# Designing a minibinder against a cytochrome b5 heme-binding domain

The target is a cytochrome b5 heme-binding domain-containing protein from Protostomia.

Target sequence: MASPRKVSFQELSKHASKDDLWLAIDGNVYDMTQYLSGHPGGLAMLKQAGKDATSNFKLVSAHCTVTKYIEDVLDRRFVGELNKEH

Starting binder sequence: SMLVERAYRLIERIRELAAKVGGDKEKKREIRSLLNELDEVFKKLEKRGLLSEDLIDKAAHVMIFPPQ

Folding the sequences together gives this model.
């Protein structure tokens, strides 16, 4: 089993457009590009593009039933672990 | 189904309120209340086999990327 990819903050920040959108939640990096293209009104997602969205996610993540479905959406798009070096 | 329609209305209401939030505690509290209600509706839909991929994706959209 391969170790998760390590993604620097500098690398994460390069993926900050509607056509190349990554974000980090709780130290995990996700490629949300295809998700944005399939969901109208993704302007809020664009504001978090290339950034650590953990605090915004934690505001709404307390709900157990909806949370498990959200985690499935995220898990399918996992890129790697955020490495906060430098 | 009325439950399905209610779920879509809750999602839209959360999206509308979150678009107007500028650090307002009352609106954040209202959003949390609506999320609780959406969770209860999702439980009922899951039991009835009515929880569609579109509903899941739309709920995830408002939960992952809260409006600024």
């Amino acid at each position: 089993m391969a170790s998760p990819r390590k993604v620097s903050f500098q690398e994460l920040s390069k993926h900050a457009s509607k056509d190349d959108l990554w974000l980090a939640i709780d130290g995990n990096v996700y490629d949300m590009t295809q998700y944005l293209s399939g969901h109208p009104g993704g302007l809020a997602m664009l504001k978090q593009a290339g950034k650590d969205a953990t605090s915004n996610f934690k505001l709404v993540s307390a709900h157990c039933t909806v949370t498990k479905y959200i985690e499935d959406v995220l898990d399918r798009r996992f890129v790697g672990e955020l490495n906060k070096e430098h | 189904s009325m439950l399905v329609e209610r779920a879509y209305r809750l999602i839209e209401r959360i999206r509308e309120l979150a678009a107007k939030v500028g650090g307002d505690k009352e609106k954040k509290r209202e959003i949390r209340s609506l999320l609780n209600e959406l969770d209860e509706v999702f439980k009922k839909l899951e039991k009835r086999g009515l929880l569609s991929e579109d509903l899941i994706d739309k709920a995830a959209h408002v939960m992952i990327f809260p409006p600024q």

Nothing here was measured: every structure and every effect on binding is a computational prediction.

## Step 1: isoleucine 56 to leucine, histidine 61 to phenylalanine

What do these substitutions in the binder's third helix do?

Prediction: Binding is improved, and this becomes the current lead. The starting binder has no reliable placement on the target. Now Leu56 rests against target Val66 and Tyr69, and Phe61 against target Tyr35, His39, Gly42 and Met45. These largely nonpolar surroundings plausibly suit phenylalanine better than polar histidine, though either substitution could be responsible.

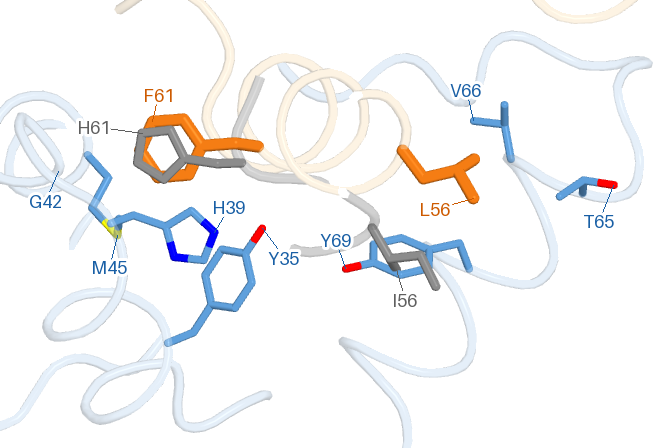
Binder positions 56 and 61 with target Tyr35, His39, Met45, Val66 and Tyr69; old side chains are gray, new ones orange and target residues blue. The close-ups each come from a single predicted structure, whose polar contacts are dashed; some don't hold up in repeat predictions, and the text doesn't count them.

## Step 2: aspartate 39 to leucine, isoleucine 64 to valine

How does the binder take losing a charge and a methyl group?

Prediction: Binding is essentially unchanged, so the lead stays. Leu39 still touches target His63 but cannot make aspartate's hydrogen bond to its backbone. As the binder shifts, position 64 keeps target Phe57 and trades Ile70 for Asn56 and Val60. Gains and losses may cancel.

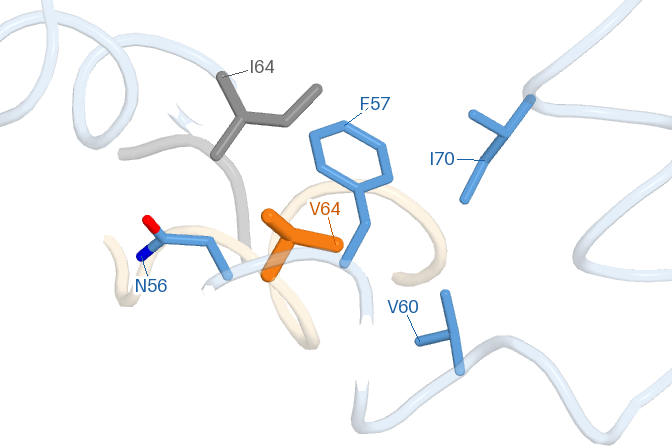
Isoleucine 64 to valine with target Asn56, Phe57, Val60 and Ile70, the old binder overlaid on the new pose.

## Step 3: lysine 43 to tyrosine, leucine 56 to tryptophan

What follows from adding aromatic rings here?

Prediction: The variant scores below the lead and has no dependable pose. In the lead, Lys43 lies against target His63, and Leu56 against target Val66 and Tyr69. Either ring may be too bulky for its place.

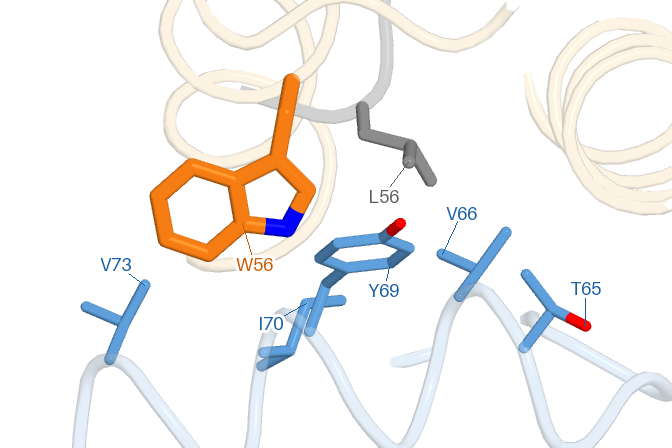
Leucine 56 to tryptophan with target Thr65, Val66 and Tyr69.

## Step 4: proline 66 to glycine

Does flexibility near the binder's end help or hurt?

Prediction: This substitution is predicted to strengthen binding and is carried forward. Pro66 sat against target Asn56, whereas Gly66 only grazes target Met45. Elsewhere, binder Arg15 gains a hydrogen bond to the backbone of target Pro40, the backbone of binder Lys20 bonds to target Lys47, and binder Arg32 meets target Leu59. A freer loop may let the helices settle.

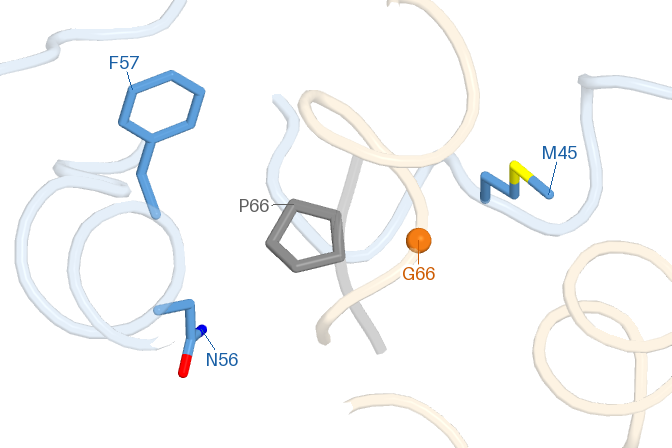
Proline 66 to glycine with target Met45, Asn56 and Phe57.

## Step 5: leucine 56 to lysine, aspartate 57 to glutamate

How do long, charged side chains fare here?

Prediction: The pair comes out behind in the prediction. Lys56 keeps target Tyr69 but loses leucine's contacts with Thr65 and Val66. Asp57 hydrogen-bonded to target His39 and Tyr69, and through its backbone to Tyr35; Glu57 merely leans on Tyr35. Either loss could matter.

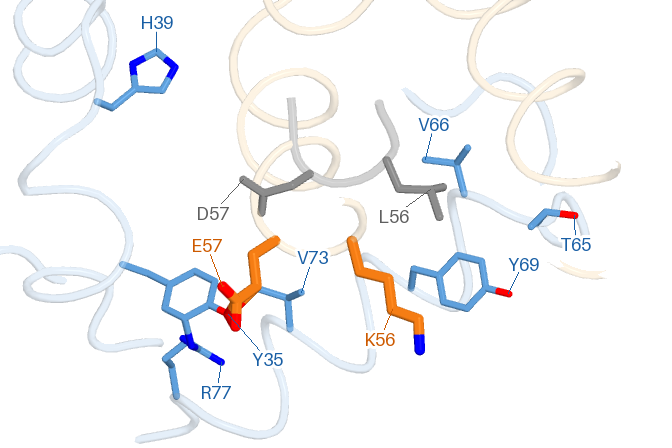
Leucine 56 to lysine and aspartate 57 to glutamate with target Tyr35, His39, Val66 and Tyr69.

## Step 6: glutamine 68 to arginine

Does the binder's last residue matter?

Prediction: Binding is reduced, and the pose becomes uncertain. Gln68 touched target Gln48 and hydrogen-bonded to target Asn56. Arginine, longer and positively charged, may be unable to copy that arrangement.

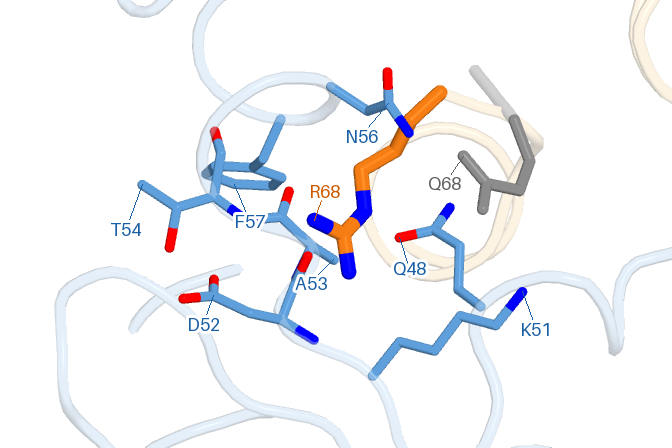
Glutamine 68 to arginine, overlaid on the earlier pose, with target Gln48, Lys51 and Asn56.

## Step 7: alanine 18 to glutamine, leucine 45 to methionine

What comes of these changes in the first two helices?

Prediction: The variant scores about level with the lead and is not kept. Binder position 18 exchanges target Met45 for neighboring Ala44, while binder position 45 has no consistent contact in either form. Both may be too peripheral for these changes to count.

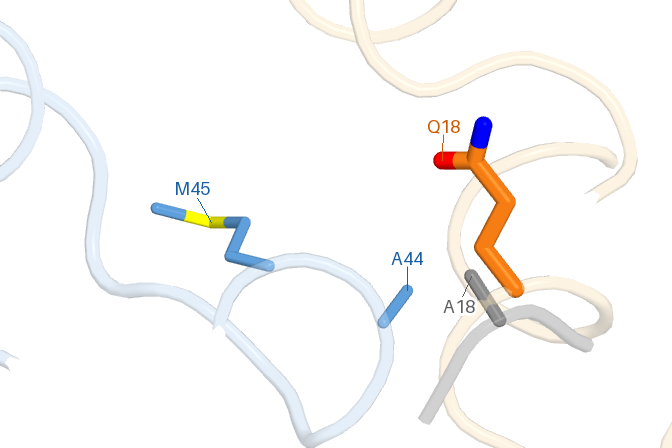
Alanine 18 to glutamine with target Ala44 and Met45.

## Step 8: leucine 51 to serine, phenylalanine 65 to arginine

What happens when two hydrophobic residues turn polar?

Prediction: The pair is computed to be strongly unfavorable, leaving no reliable pose. Leu51 touched target Thr65, and Phe65 nestled among target Leu23, Met32, Tyr35 and Met45. Burying a charge in that oily patch would be costly, although the serine may contribute too.

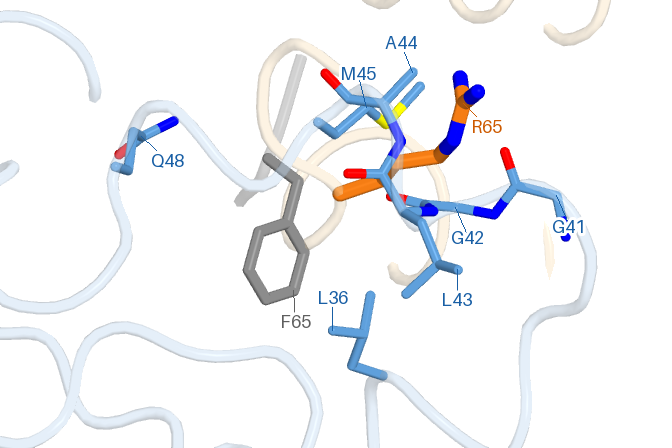
Phenylalanine 65 to arginine, overlaid on the earlier pose, with target Leu36, Leu43, Met45 and Gln48.

## Step 9: phenylalanine 42 to arginine, alanine 59 to serine

And what of polar residues at these positions?

Prediction: The variant scores far below the lead, and its placement is uncertain. Phe42 covered target Val66, a nonpolar partner ill suited to arginine. Ala59 had no regular target contact, but serine could weaken its helix, so the cause is unresolved.

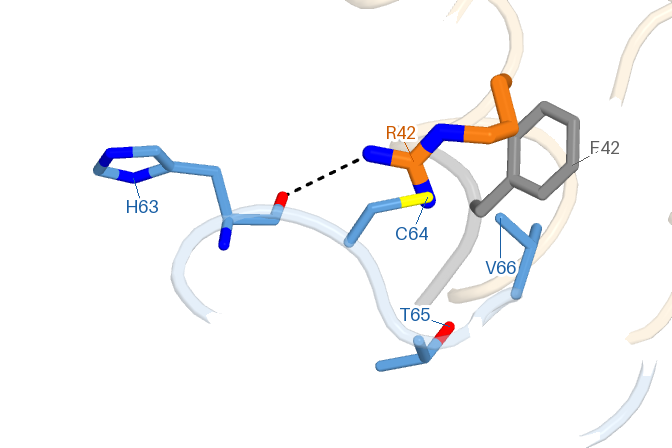
Phenylalanine 42 to arginine with target His63, Thr65 and Val66.

## Step 10: alanine 18 to serine, isoleucine 64 to valine

How does valine 64 fare with a different partner?

Prediction: Binding is greatly improved, making this the current lead. Position 18 leaves target Met45 and only brushes Gly41 and Leu43. Position 64 keeps target Ile70 and swaps Met32 for Leu59. The binder shifts, bringing its Phe42, Ala60 and Phe65 against target His63, Ile70 and Phe57, respectively, while the contacts gained in step 4 disappear.

The smaller valine may allow closer seating. Yet it brought no net gain in step 2, in a different setting, so neither substitution earns sole credit.

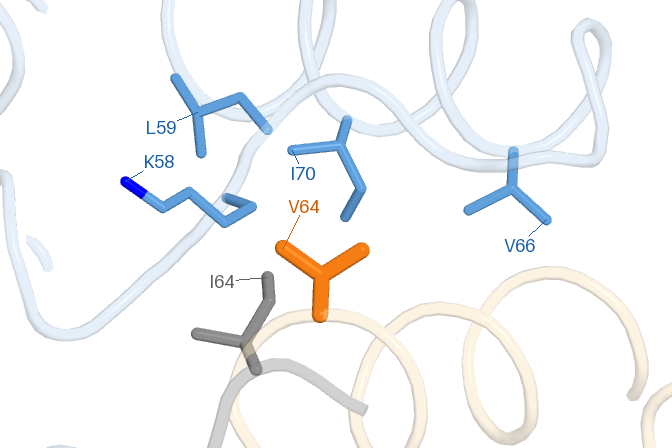
Isoleucine 64 to valine with target Leu59, Val66 and Ile70, the old binder overlaid on the new pose.

## Step 11: phenylalanine 42 to leucine

Can another hydrophobic residue stand in for the ring?

Prediction: Leucine is predicted to weaken binding sharply. Phe42 spanned target His63 and Val66, whereas Leu42 reaches only Thr65. The binder moves, losing hydrogen bonds from its Asp39 to target His63 and its Glu46 to target Thr65. The flat ring seems to matter beyond being hydrophobic.

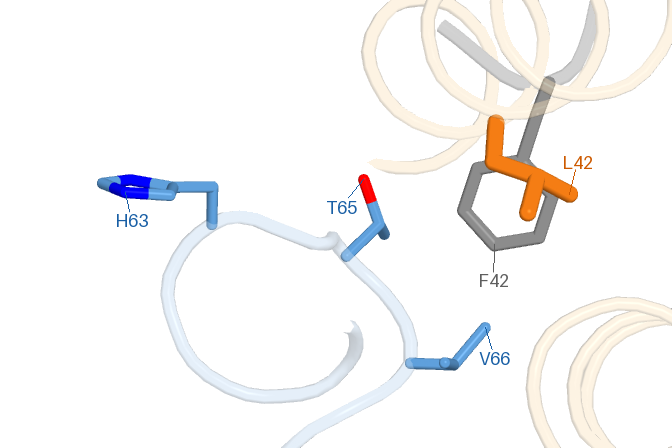
Phenylalanine 42 to leucine with target His63, Thr65 and Val66.

## Step 12: alanine 19 to glutamate

What does a negative charge do at the interface's edge?

Prediction: The variant comes out far behind in the prediction. Ala19 lightly touched target Gly41 and Leu43, and Glu19 still grazes Gly41. So small a change in contacts does not explain the drop.

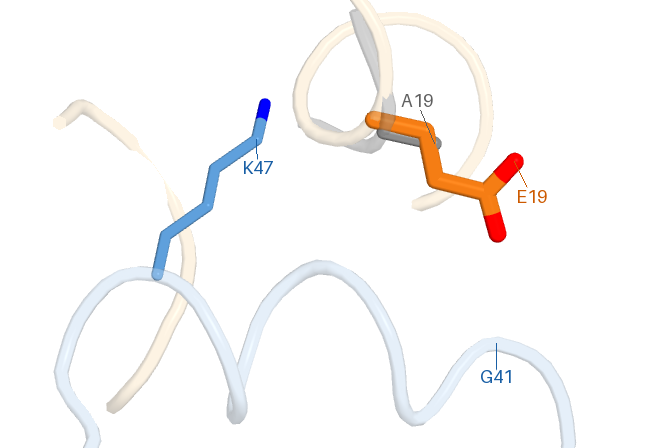
Alanine 19 to glutamate with target Gly41 and Lys47, the old binder overlaid on the new pose.

## Step 13: leucine 56 to lysine, valine 64 to methionine

How does the third helix handle these longer side chains?

Prediction: Binding is much reduced. Lys56 keeps target Tyr69 but loses Thr65. Met64 keeps target Ile70, leaves Leu59 and reaches Met32, Phe57 and Leu74. The pose shifts, and binder Glu46 gains a salt bridge with target Lys68, but binder Asp39, Phe42 and Lys43 all let go of target His63.

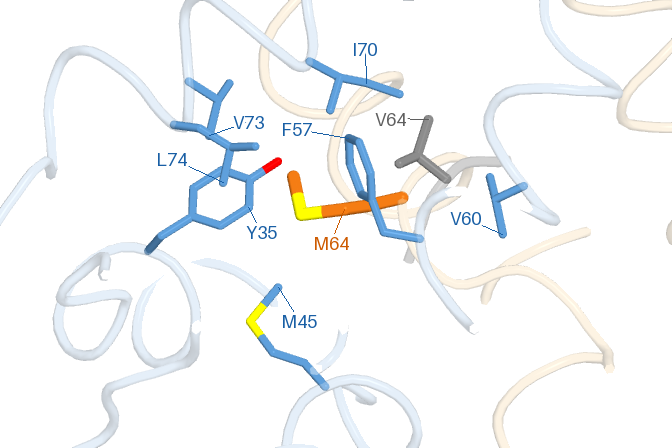
Valine 64 to methionine with target Phe57, Ile70 and Leu74.

## Step 14: valine 64 to methionine

What does methionine do by itself?

Prediction: Alone, it scores far below the lead. Met64 keeps target Ile70 and trades Leu59 for Tyr35, Phe57 and a backbone hydrogen bond with Lys58. The binder shifts, separating its Phe65 from target Tyr35 and its Met63 from target His63. The longer side chain apparently gains contacts at its neighbors' expense.

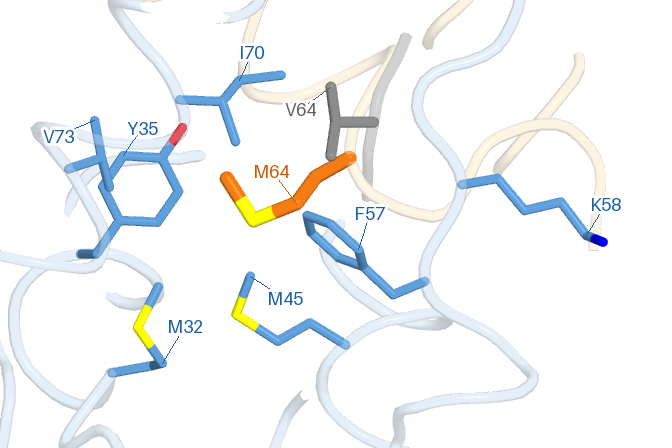
Valine 64 to methionine with target Tyr35, Phe57, Lys58 and Ile70.

## Step 15: alanine 19 to glutamate, arginine 32 to tyrosine

Does a second substitution alter the result for glutamate 19?

Prediction: This pair, too, is computed to be highly unfavorable. Glu19 again skims target Gly41, and Tyr32 makes faint contact with target Leu59, where arginine had no steady partner. In the shifted pose, binder Val64 loses that same Leu59. Given step 12, glutamate could account for the decline.

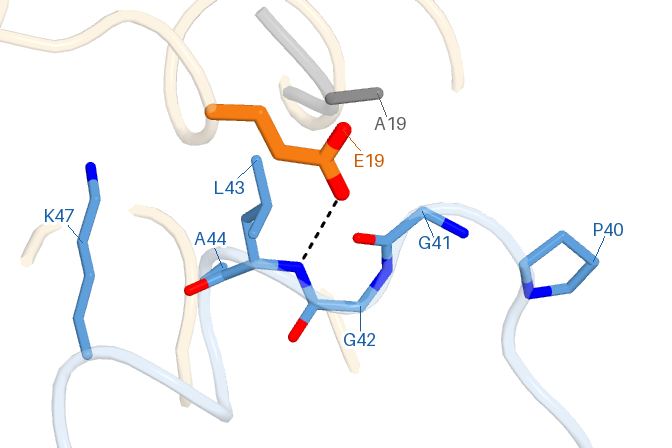
Alanine 19 to glutamate with target Gly41, Leu43 and Lys47.

## Step 16: leucine 56 to lysine

What does lysine do without a partner?

Prediction: Binding is greatly reduced, and no trustworthy pose remains. Leu56 lay against target Thr65 and Tyr69, a surface that probably prefers a compact nonpolar group to a flexible, charged one. Lysine may therefore have contributed to the losses in steps 5 and 13.

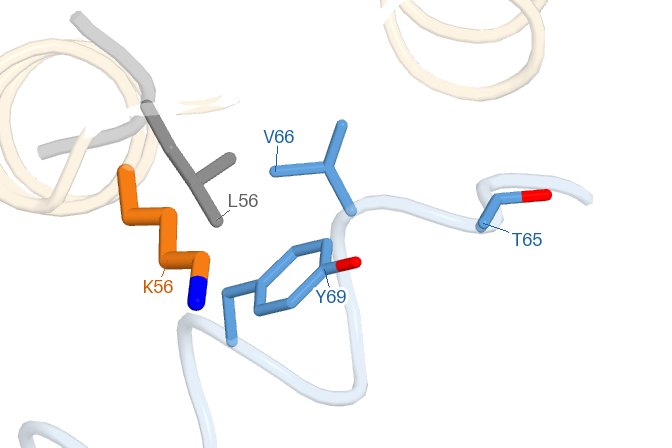
Leucine 56 to lysine with target Thr65, Val66 and Tyr69.

## Step 17: leucine 56 to lysine, aspartate 57 to glutamate

How does the pair from step 5 behave on the current lead?

Prediction: It falls far behind in the prediction, without a dependable pose. The lead uses Leu56 against target Thr65 and Tyr69, and Asp57 to hydrogen-bond with target His39 and Tyr69. Lysine alone already causes a large drop, so glutamate's own effect is unknown.

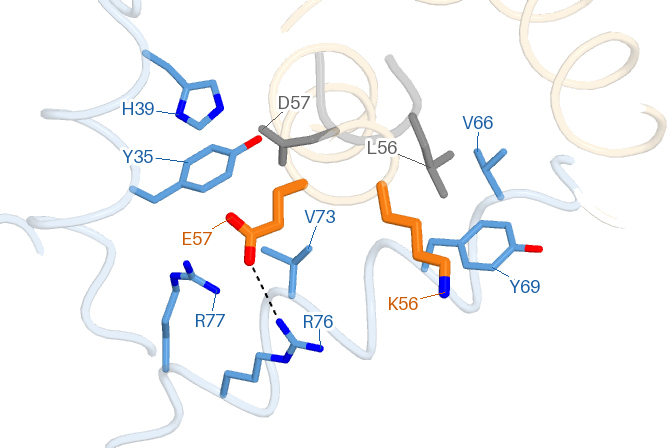
Leucine 56 to lysine and aspartate 57 to glutamate with target Tyr35, His39, Val66 and Tyr69.

## What this target wants from a binder

The best design comes from step 10 and carries Ser18, Leu56, Phe61, Val64 and Gly66. It scores far above the start, with a confidently predicted interface.

Final binder sequence: SMLVERAYRLIERIRELSAKVGGDKEKKREIRSLLNELDEVFKKLEKRGLLSEDLLDKAAFVMVFGPQ

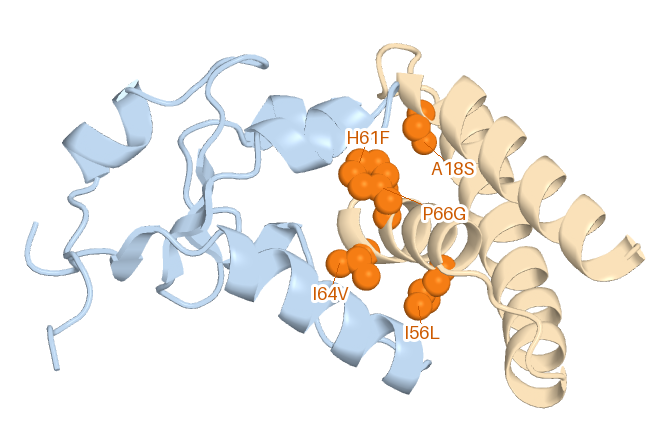
The final complex, with the target pale blue, the binder pale orange and side chains that differ from the start as orange spheres.

The predictions favor a largely hydrophobic face on the binder's third helix. Leu56 covers target Thr65 and Tyr69, and Ala60 meets Tyr69 and Ile70. A compact Val64 fits against target Leu59 and Ile70. Aromatic Phe61 lies on target Tyr35, His39 and Gly42, while Phe65 fills the patch formed by Tyr35, Met45, Phe57, Leu59 and Ile70. Beside them, the short, polar Asp57 hydrogen-bonds to target His39 and Tyr69.

On the second helix, the predictions favor an aromatic ring at 42, against target His63 and Val66. Binder Asp39 hydrogen-bonds to that histidine, binder Lys43 and Met63 flank it, and binder Glu46 bonds to target Thr65.

Single substitutions argue for glycine over proline at binder position 66, and against lysine at 56, methionine at 64, leucine at 42, glutamate at 19 and arginine at 68. Arginine at 42 or 65 and tryptophan at 56 also look best avoided, though each was tried only in a pair.